# Designing an antibody Fv against a Bacillales NUDIX hydrolase

Our target is a NUDIX hydrolase from Bacillales, possibly one domain of a longer protein. Enzymes of this family typically cleave nucleoside diphosphates linked to another group.

Target sequence: MEYIQNMRKLIGHETLFTVGCGVMIVQNDELLLQHRIDEDSWCIPGGVMELGETFEETAKREALEETGLSIDRMELFGMYSGEDCYAEYSNGDKVYSVQVIFSAHSITGKLLQKGEESR

The site combines strands and loops. Acidic residues are prominent (D38, E39, D40, E83, D84, E88), with hydrophobic and aromatic ones among them (L33, W42, Y86, A87, Y89, V95). R119 adds a positive charge.

The binder is an antibody Fv. I call its heavy chain HC and its light chain LC, and number each sequentially from its first residue.

Starting binder, VH then VL: VH: QVQLVESGAEVKKPGSSVKVSCKASGGTLGSSAISWVRQAPGQGPEWMGGIATKRGMVKYAPKFQGRVTITADDFAGTVYMELSSLRSEDTAMYYCAKRDEDIPKGGLDVWGKGTTVTVSS VL: QSVLTQPPSVSAAPGQKVTISCSGSSSNLLGLMVSWYQQLPGTAPKLLIYDAKKRPSGIPDRFSGSKSGTSATLGITGLQTGDEADYYCGTVNIGPFLRHVFGGGTKLTVL

Nothing here has been tested at the bench: the structures and the verdicts on binding all come from computation. Each mutant carries two edits and is compared with the incumbent, the best design so far.

## HC R55S with LC M33L

HC R55 lies against target D38 and Y89, and its backbone hydrogen-bonds to S90. LC M33 covers target L33 and W42. We replace them with serine and leucine.

The mutant is favored by the calculation and becomes the incumbent. HC S55 stays against D38 and its side chain now hydrogen-bonds to the D38 backbone, while the Y89 and S90 contacts go. LC L33 keeps W42. A short polar side chain probably suits this spot beside D38, though the leucine may share the credit.

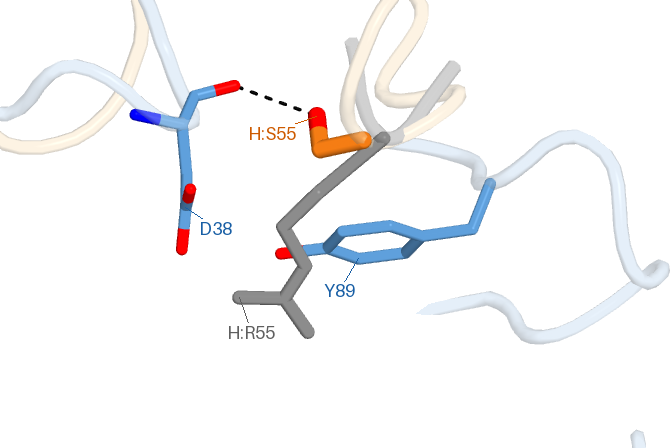
HC R55S with target residues D38 and Y89; the old side chain is gray, the new one orange and the target's residues blue. In every panel, a dashed line is a polar contact in that particular model; the text counts only contacts that most of the models share.

## HC G56L with HC R99P

HC G56 pairs backbone to backbone with target S90. HC R99 forms a salt bridge with D40. The edits bring in leucine and proline.

This mutant is strongly disfavored by the calculation, so the incumbent stays. L56 touches S90 but the backbone bond is gone, P99 reaches nothing reliably, and the whole pose shifts. Proline has no charge to offer D40, which is a likely part of the loss; the leucine's share can't be separated.

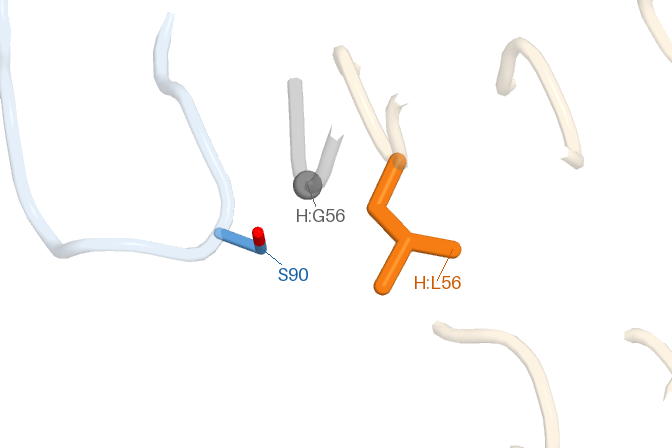
HC G56L with target residue S90.

## HC S31R with LC F97V

HC S31 has no lasting contact with the target. LC F97 is busy, lying against C85, Y86, A87, V95 and S97. Arginine and valine take their places.

The result is a poorer predicted binder, and we keep the incumbent. R31 only grazes D40, and V97 holds on to C85 alone. Valine is smaller than phenylalanine, so lost coverage may contribute, but the arginine came along too.

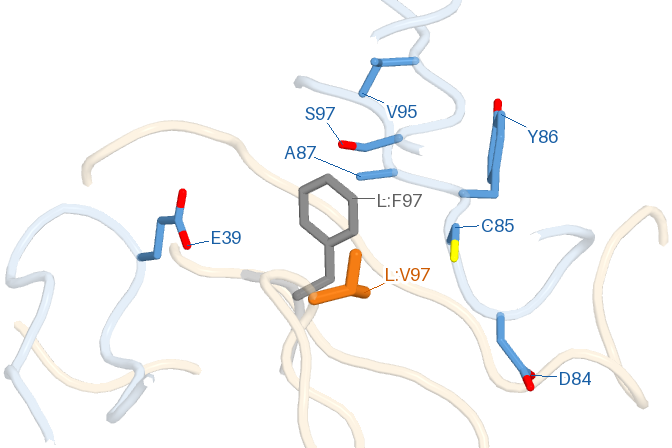
LC F97V with target residues E39, D84, C85, Y86, A87, V95 and S97.

## HC K105E with LC L98N

HC K105 rests on W42 and R119, although its positive charge sits near that of R119. LC L98 makes slight contact with E39, D40 and S41. Here we test glutamate and asparagine.

The calculation sees no real difference, and the incumbent holds its place. E105 forms a salt bridge with R119, while N98 touches S41 and its side chain hydrogen-bonds to the W42 backbone. Opposite charges should suit each other here, yet the contacts don't explain why the predicted binding fails to improve.

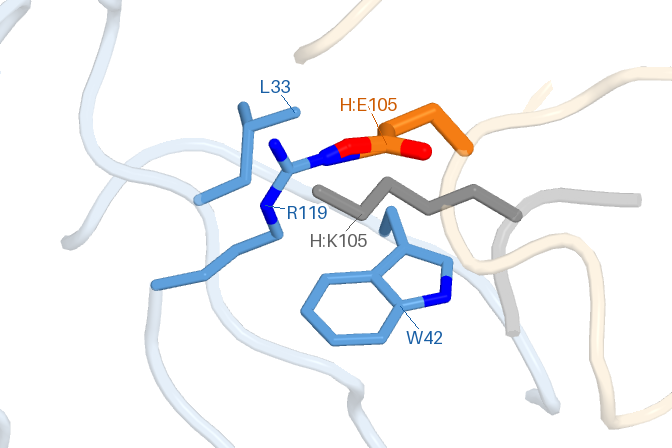
HC K105E with target residues L33, W42 and R119.

## HC G56N with LC P96R

We return to HC G56 and its backbone pairing with S90, this time with asparagine. On the light chain, P96, which lies against Q99, becomes arginine.

The mutant is disfavored by the calculation and isn't carried forward. N56 just brushes S90, without the hydrogen bond. R96 gains a salt bridge with E66, a side-chain hydrogen bond to the G46 backbone and a backbone bond to Q99, but it also sits close to target R36. That repulsion may offset some of the gain, and the lost pairing at 56 may matter as well.

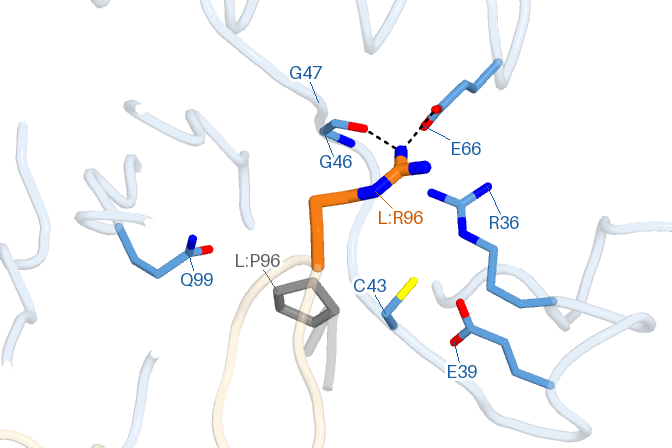
LC P96R with target residues R36, E39, C43, G46, G47, E66 and Q99.

## HC S31T with HC P104G

HC S31 still touches nothing dependable, and HC P104 covers W42. The edits are threonine and glycine.

What comes out is a poorer predicted binder; the incumbent remains. T31 skims D40, and G104 loses the target altogether, although neighboring HC K105 now reaches target L33. Glycine has no side chain to lay over W42, which is a plausible reason, with the threonine's effect unknown.

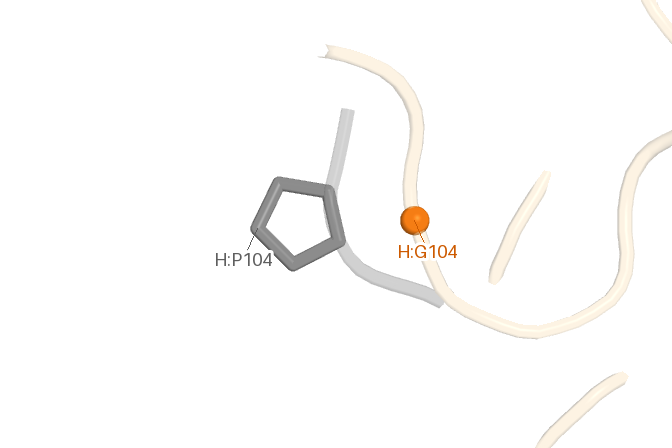
HC P104G, with the old binder laid onto the new pose and no target residue close enough to be drawn.

## LC P96F with LC L98V

Both edits sit in the third light-chain loop. P96 lies against Q99, and L98 lightly touches E39, D40 and S41. They become phenylalanine and valine.

The calculation rates this mutant level with the incumbent, which stays. F96 spreads over G46, G47 and Q99 and adds a backbone hydrogen bond to Q99; V98 settles against S41. The bulkier ring covers more, but that extra contact seems to buy little in the prediction.

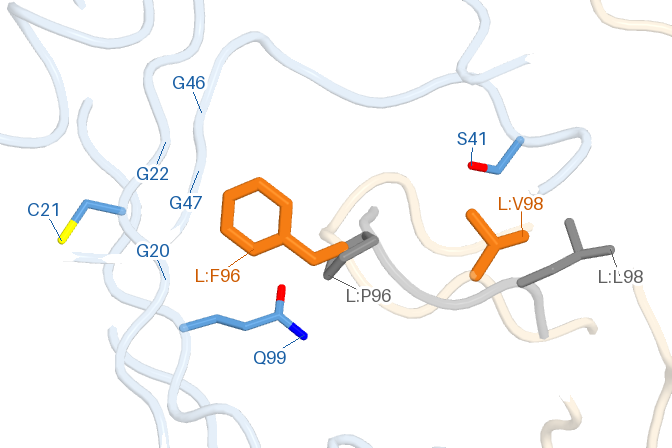
LC P96F and LC L98V with target residues G20, C21, G22, S41, G46, G47 and Q99.

## HC K54I with HC V58I

In the incumbent, HC K54 makes no stable contact, while HC V58 pairs backbone to backbone with E88. Both positions now receive isoleucine.

This is a better predicted binder, and it becomes the incumbent. I54 now lies against D38. I58 keeps the backbone pairing and adds side-chain contact with E88 and S90. Isoleucine is larger than valine, so fuller coverage at 58 is a reasonable inference, but the two edits can't be credited separately.

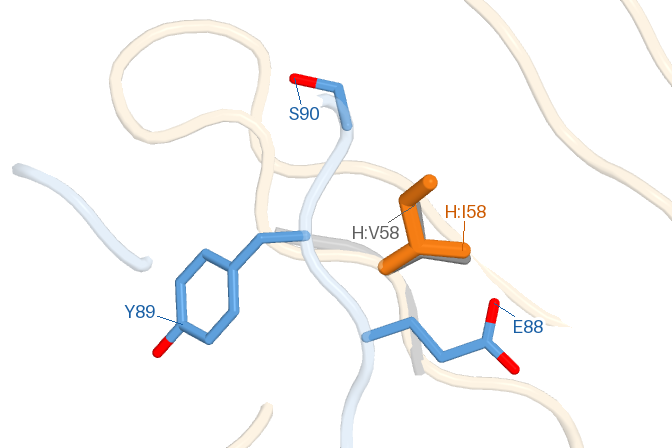
HC V58I with target residues E88, Y89 and S90.

## HC M57L with LC L33V

HC M57 sits against E39, A87 and Y89. LC L33 has only light contact with target L33 and W42. We try leucine and valine.

The mutant comes out about even, so the incumbent is unchanged. L57 keeps E39 and Y89 but gives up A87, and V33 still grazes target L33. Each edit swaps one hydrophobic side chain for another, which may be why so little changes.

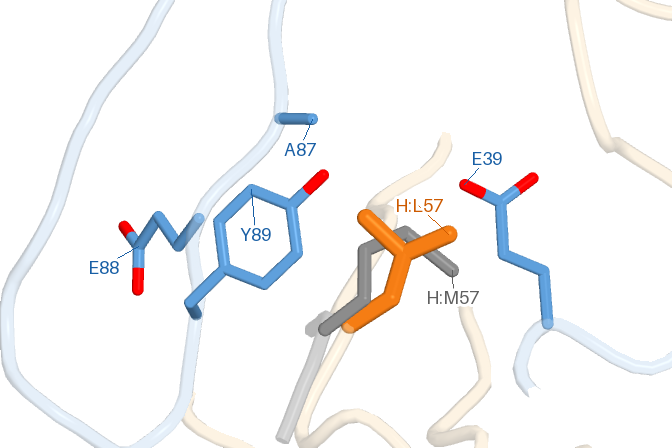
HC M57L with target residues E39, A87, E88 and Y89.

## HC K105H with LC F97P

HC K105 again starts on W42 and near R119. LC F97 again covers C85, Y86, A87, V95 and S97. Histidine and proline replace them.

The calculation disfavors this mutant, and we don't adopt it. H105 has only a glancing contact with W42, and P97 reaches just D84 and C85. The neighboring LC G95 also loses its backbone pairing with W42. Thinner contact at both sites fits the result, but we can't say which edit is responsible.

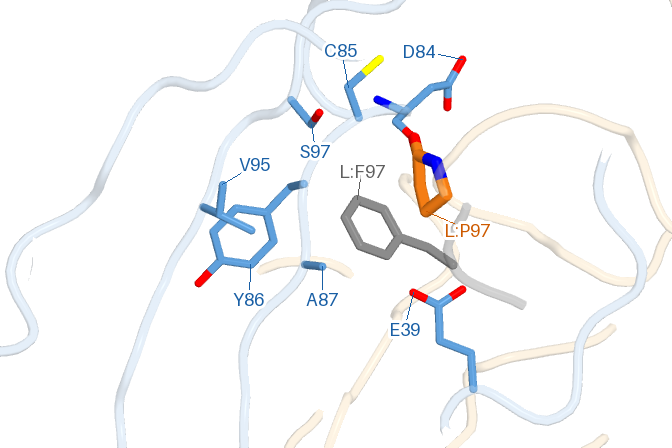
LC F97P with target residues E39, D84, C85, Y86, A87, V95 and S97.

## HC M57L with HC K59V

HC M57L returns with a new partner. M57 touches E39, A87 and Y89; the side chain of HC K59 hydrogen-bonds to the backbones of E83, D84 and Y86. K59 becomes valine.

The pair is favored by the calculation and takes over as the incumbent. L57 keeps E39 and Y89. V59 drops all those hydrogen bonds and merely grazes Y86 and A87, while the unedited LC P96 picks up C85 and S97. The contacts don't readily explain the gain. They do suggest that the lysine's hydrogen bonds aren't essential to the prediction.

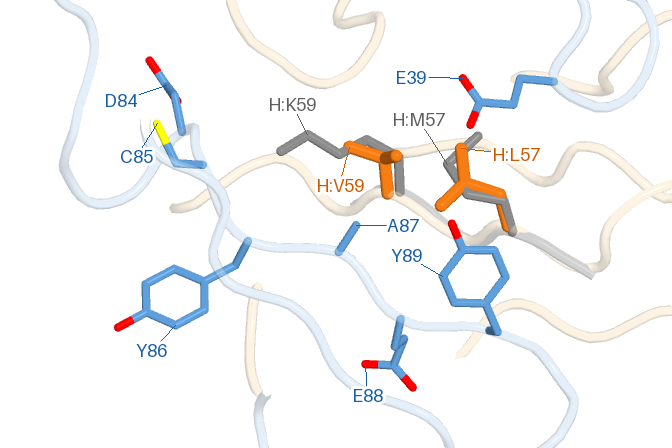
HC M57L and HC K59V with target residues E39, D84, C85, Y86, A87, E88 and Y89.

## HC G56A with HC P104R

HC G56 still pairs with the S90 backbone, and HC P104 still covers W42. Alanine is the smallest step up from glycine; arginine is a much larger change from proline.

Together they make a poorer predicted binder, and the incumbent stands. Yet A56 keeps the pairing and adds contact with S90, and R104 stays on W42 with a new backbone hydrogen bond. Nothing in these contacts accounts for the drop.

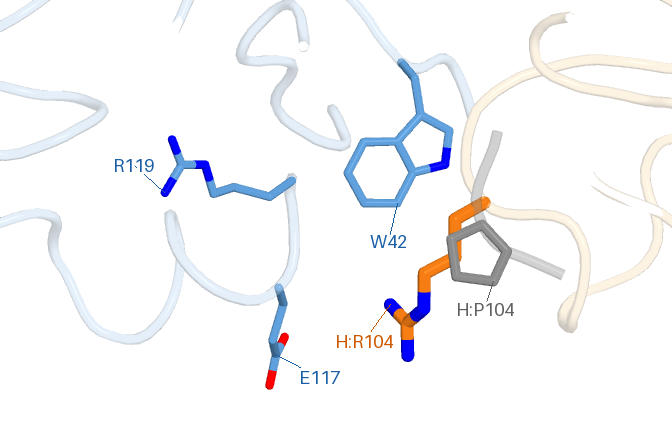
HC P104R with target residues W42, E117 and R119.

## HC S32R with HC I58K

HC S32 lightly touches D40. HC I58 pairs with the E88 backbone and lies against E88 and S90. Both edits add positive charge beside an acidic site.

The mutant is disfavored by the calculation, so we go back to the incumbent. R32 does form a salt bridge with D40, and K58 retains the contacts of I58. The contact picture gives no clear reason for the loss; an added salt bridge evidently doesn't guarantee a better prediction.

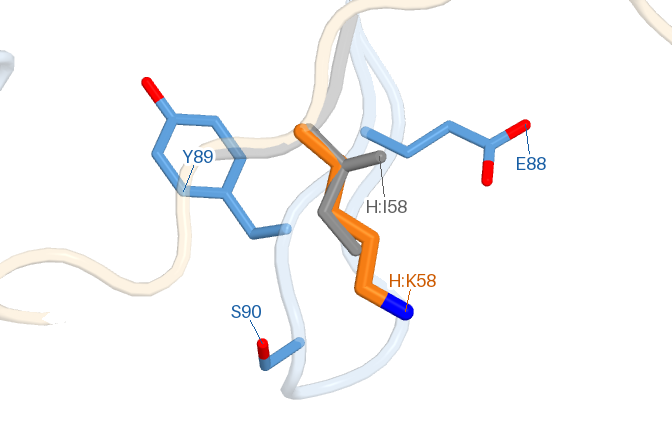
HC I58K with target residues E88, Y89 and S90.

## HC A52G with LC F97P

HC A52 rests on E39, and LC F97 spans C85, Y86, A87, V95 and S97. Glycine goes in at 52, and proline gets another try at 97.

The calculation finds the mutant roughly equal to the incumbent, which we keep. G52 just brushes E39, and P97 holds C85 and A87. Phenylalanine's wider coverage therefore looks less decisive than its contact list suggests, at least in this pairing.

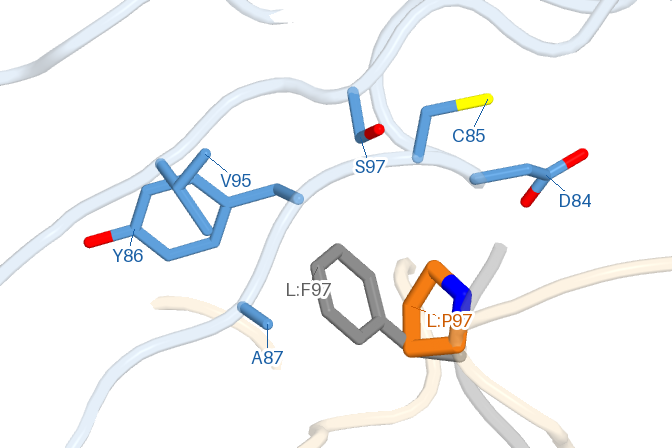
LC F97P with target residues D84, C85, Y86, A87, V95 and S97.

## HC S55T with HC K105F

HC S55 lies against D38 and hydrogen-bonds to its backbone through both side chain and backbone. HC K105 now covers target L33 and W42. The edits are threonine and phenylalanine.

This is a far poorer predicted binder, and the incumbent stays. T55 still touches D38 but loses both hydrogen bonds. F105 keeps L33 and W42 and adds C43. Threonine is bulkier than serine, so a tight fit at 55 may be part of the trouble, though F105 could be too.

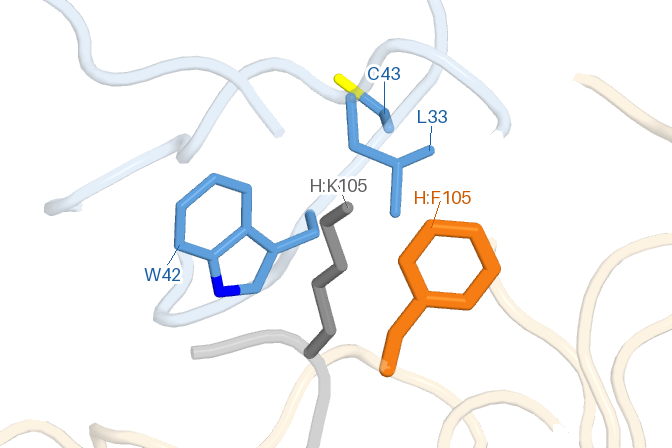
HC K105F, with the old binder laid onto the new pose, and target residues L33, W42 and C43.

## HC D109S with LC P96F

HC D109 has no lasting target contact. LC P96 touches C85, S97 and Q99. Serine and phenylalanine go in.

The prediction is essentially unchanged, and the incumbent is kept. S109 also touches nothing reliably. F96 trades C85 and S97 for G20, C21 and G46, keeps Q99 and adds a backbone hydrogen bond there. Swapping one patch of contact for another may explain the tie.

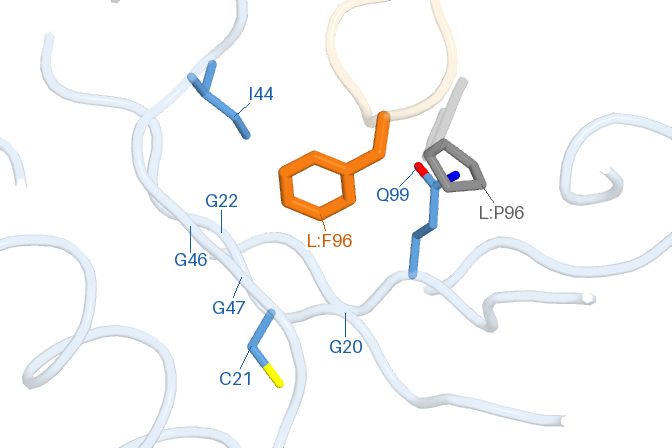
LC P96F with target residues G20, C21, G22, I44, G46, G47 and Q99.

## The overall best design

The overall best is the mutant that introduced HC M57L with HC K59V. It also carries HC K54I, R55S and V58I, and LC M33L. The calculation favors it by a large margin over the starting design.

Final binder, VH then VL: VH: QVQLVESGAEVKKPGSSVKVSCKASGGTLGSSAISWVRQAPGQGPEWMGGIATISGLIVYAPKFQGRVTITADDFAGTVYMELSSLRSEDTAMYYCAKRDEDIPKGGLDVWGKGTTVTVSS VL: QSVLTQPPSVSAAPGQKVTISCSGSSSNLLGLLVSWYQQLPGTAPKLLIYDAKKRPSGIPDRFSGSKSGTSATLGITGLQTGDEADYYCGTVNIGPFLRHVFGGGTKLTVL

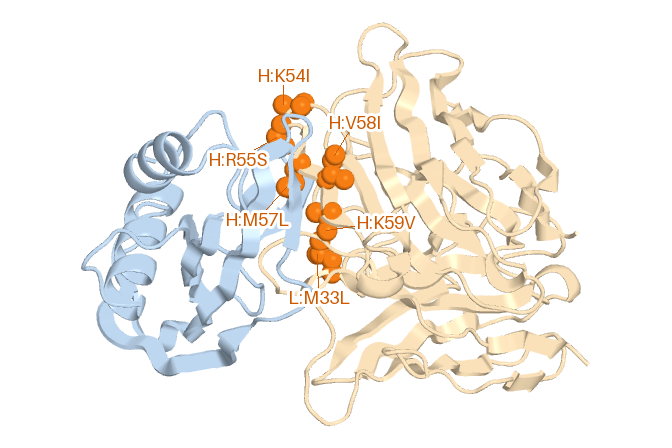
The whole final complex, with the target pale blue, the binder pale orange and the side chains that differ from the start shown as orange spheres.

## What this target wants from a binder

The second heavy-chain loop carries much of the modelled interface. At HC 55 the predictions favor a small polar serine beside D38, over both arginine and threonine. At 54 and 58 they favor isoleucine, and at 57 leucine does at least as well as methionine. Valine is acceptable at 59. HC 56 is best left as glycine: leucine, asparagine and alanine all appear in poorer predicted binders.

In the third heavy-chain loop, R99 offers D40 an opposite charge, and P104 covers W42 in a way that neither glycine nor arginine improves on. At 105, lysine and glutamate look equivalent, while the mutants with histidine or phenylalanine do worse.

On the light chain, a hydrophobic residue suits position 33. Proline and phenylalanine are interchangeable at 96, where arginine is a risk. F97 has broad contact; valine accompanies a loss there, and proline gives mixed results.

Avoid bulk at HC 55 and 56, and don't count on extra charge or extra contact alone. Every mutant carries two edits, so these are leanings of the predictions, not isolated effects.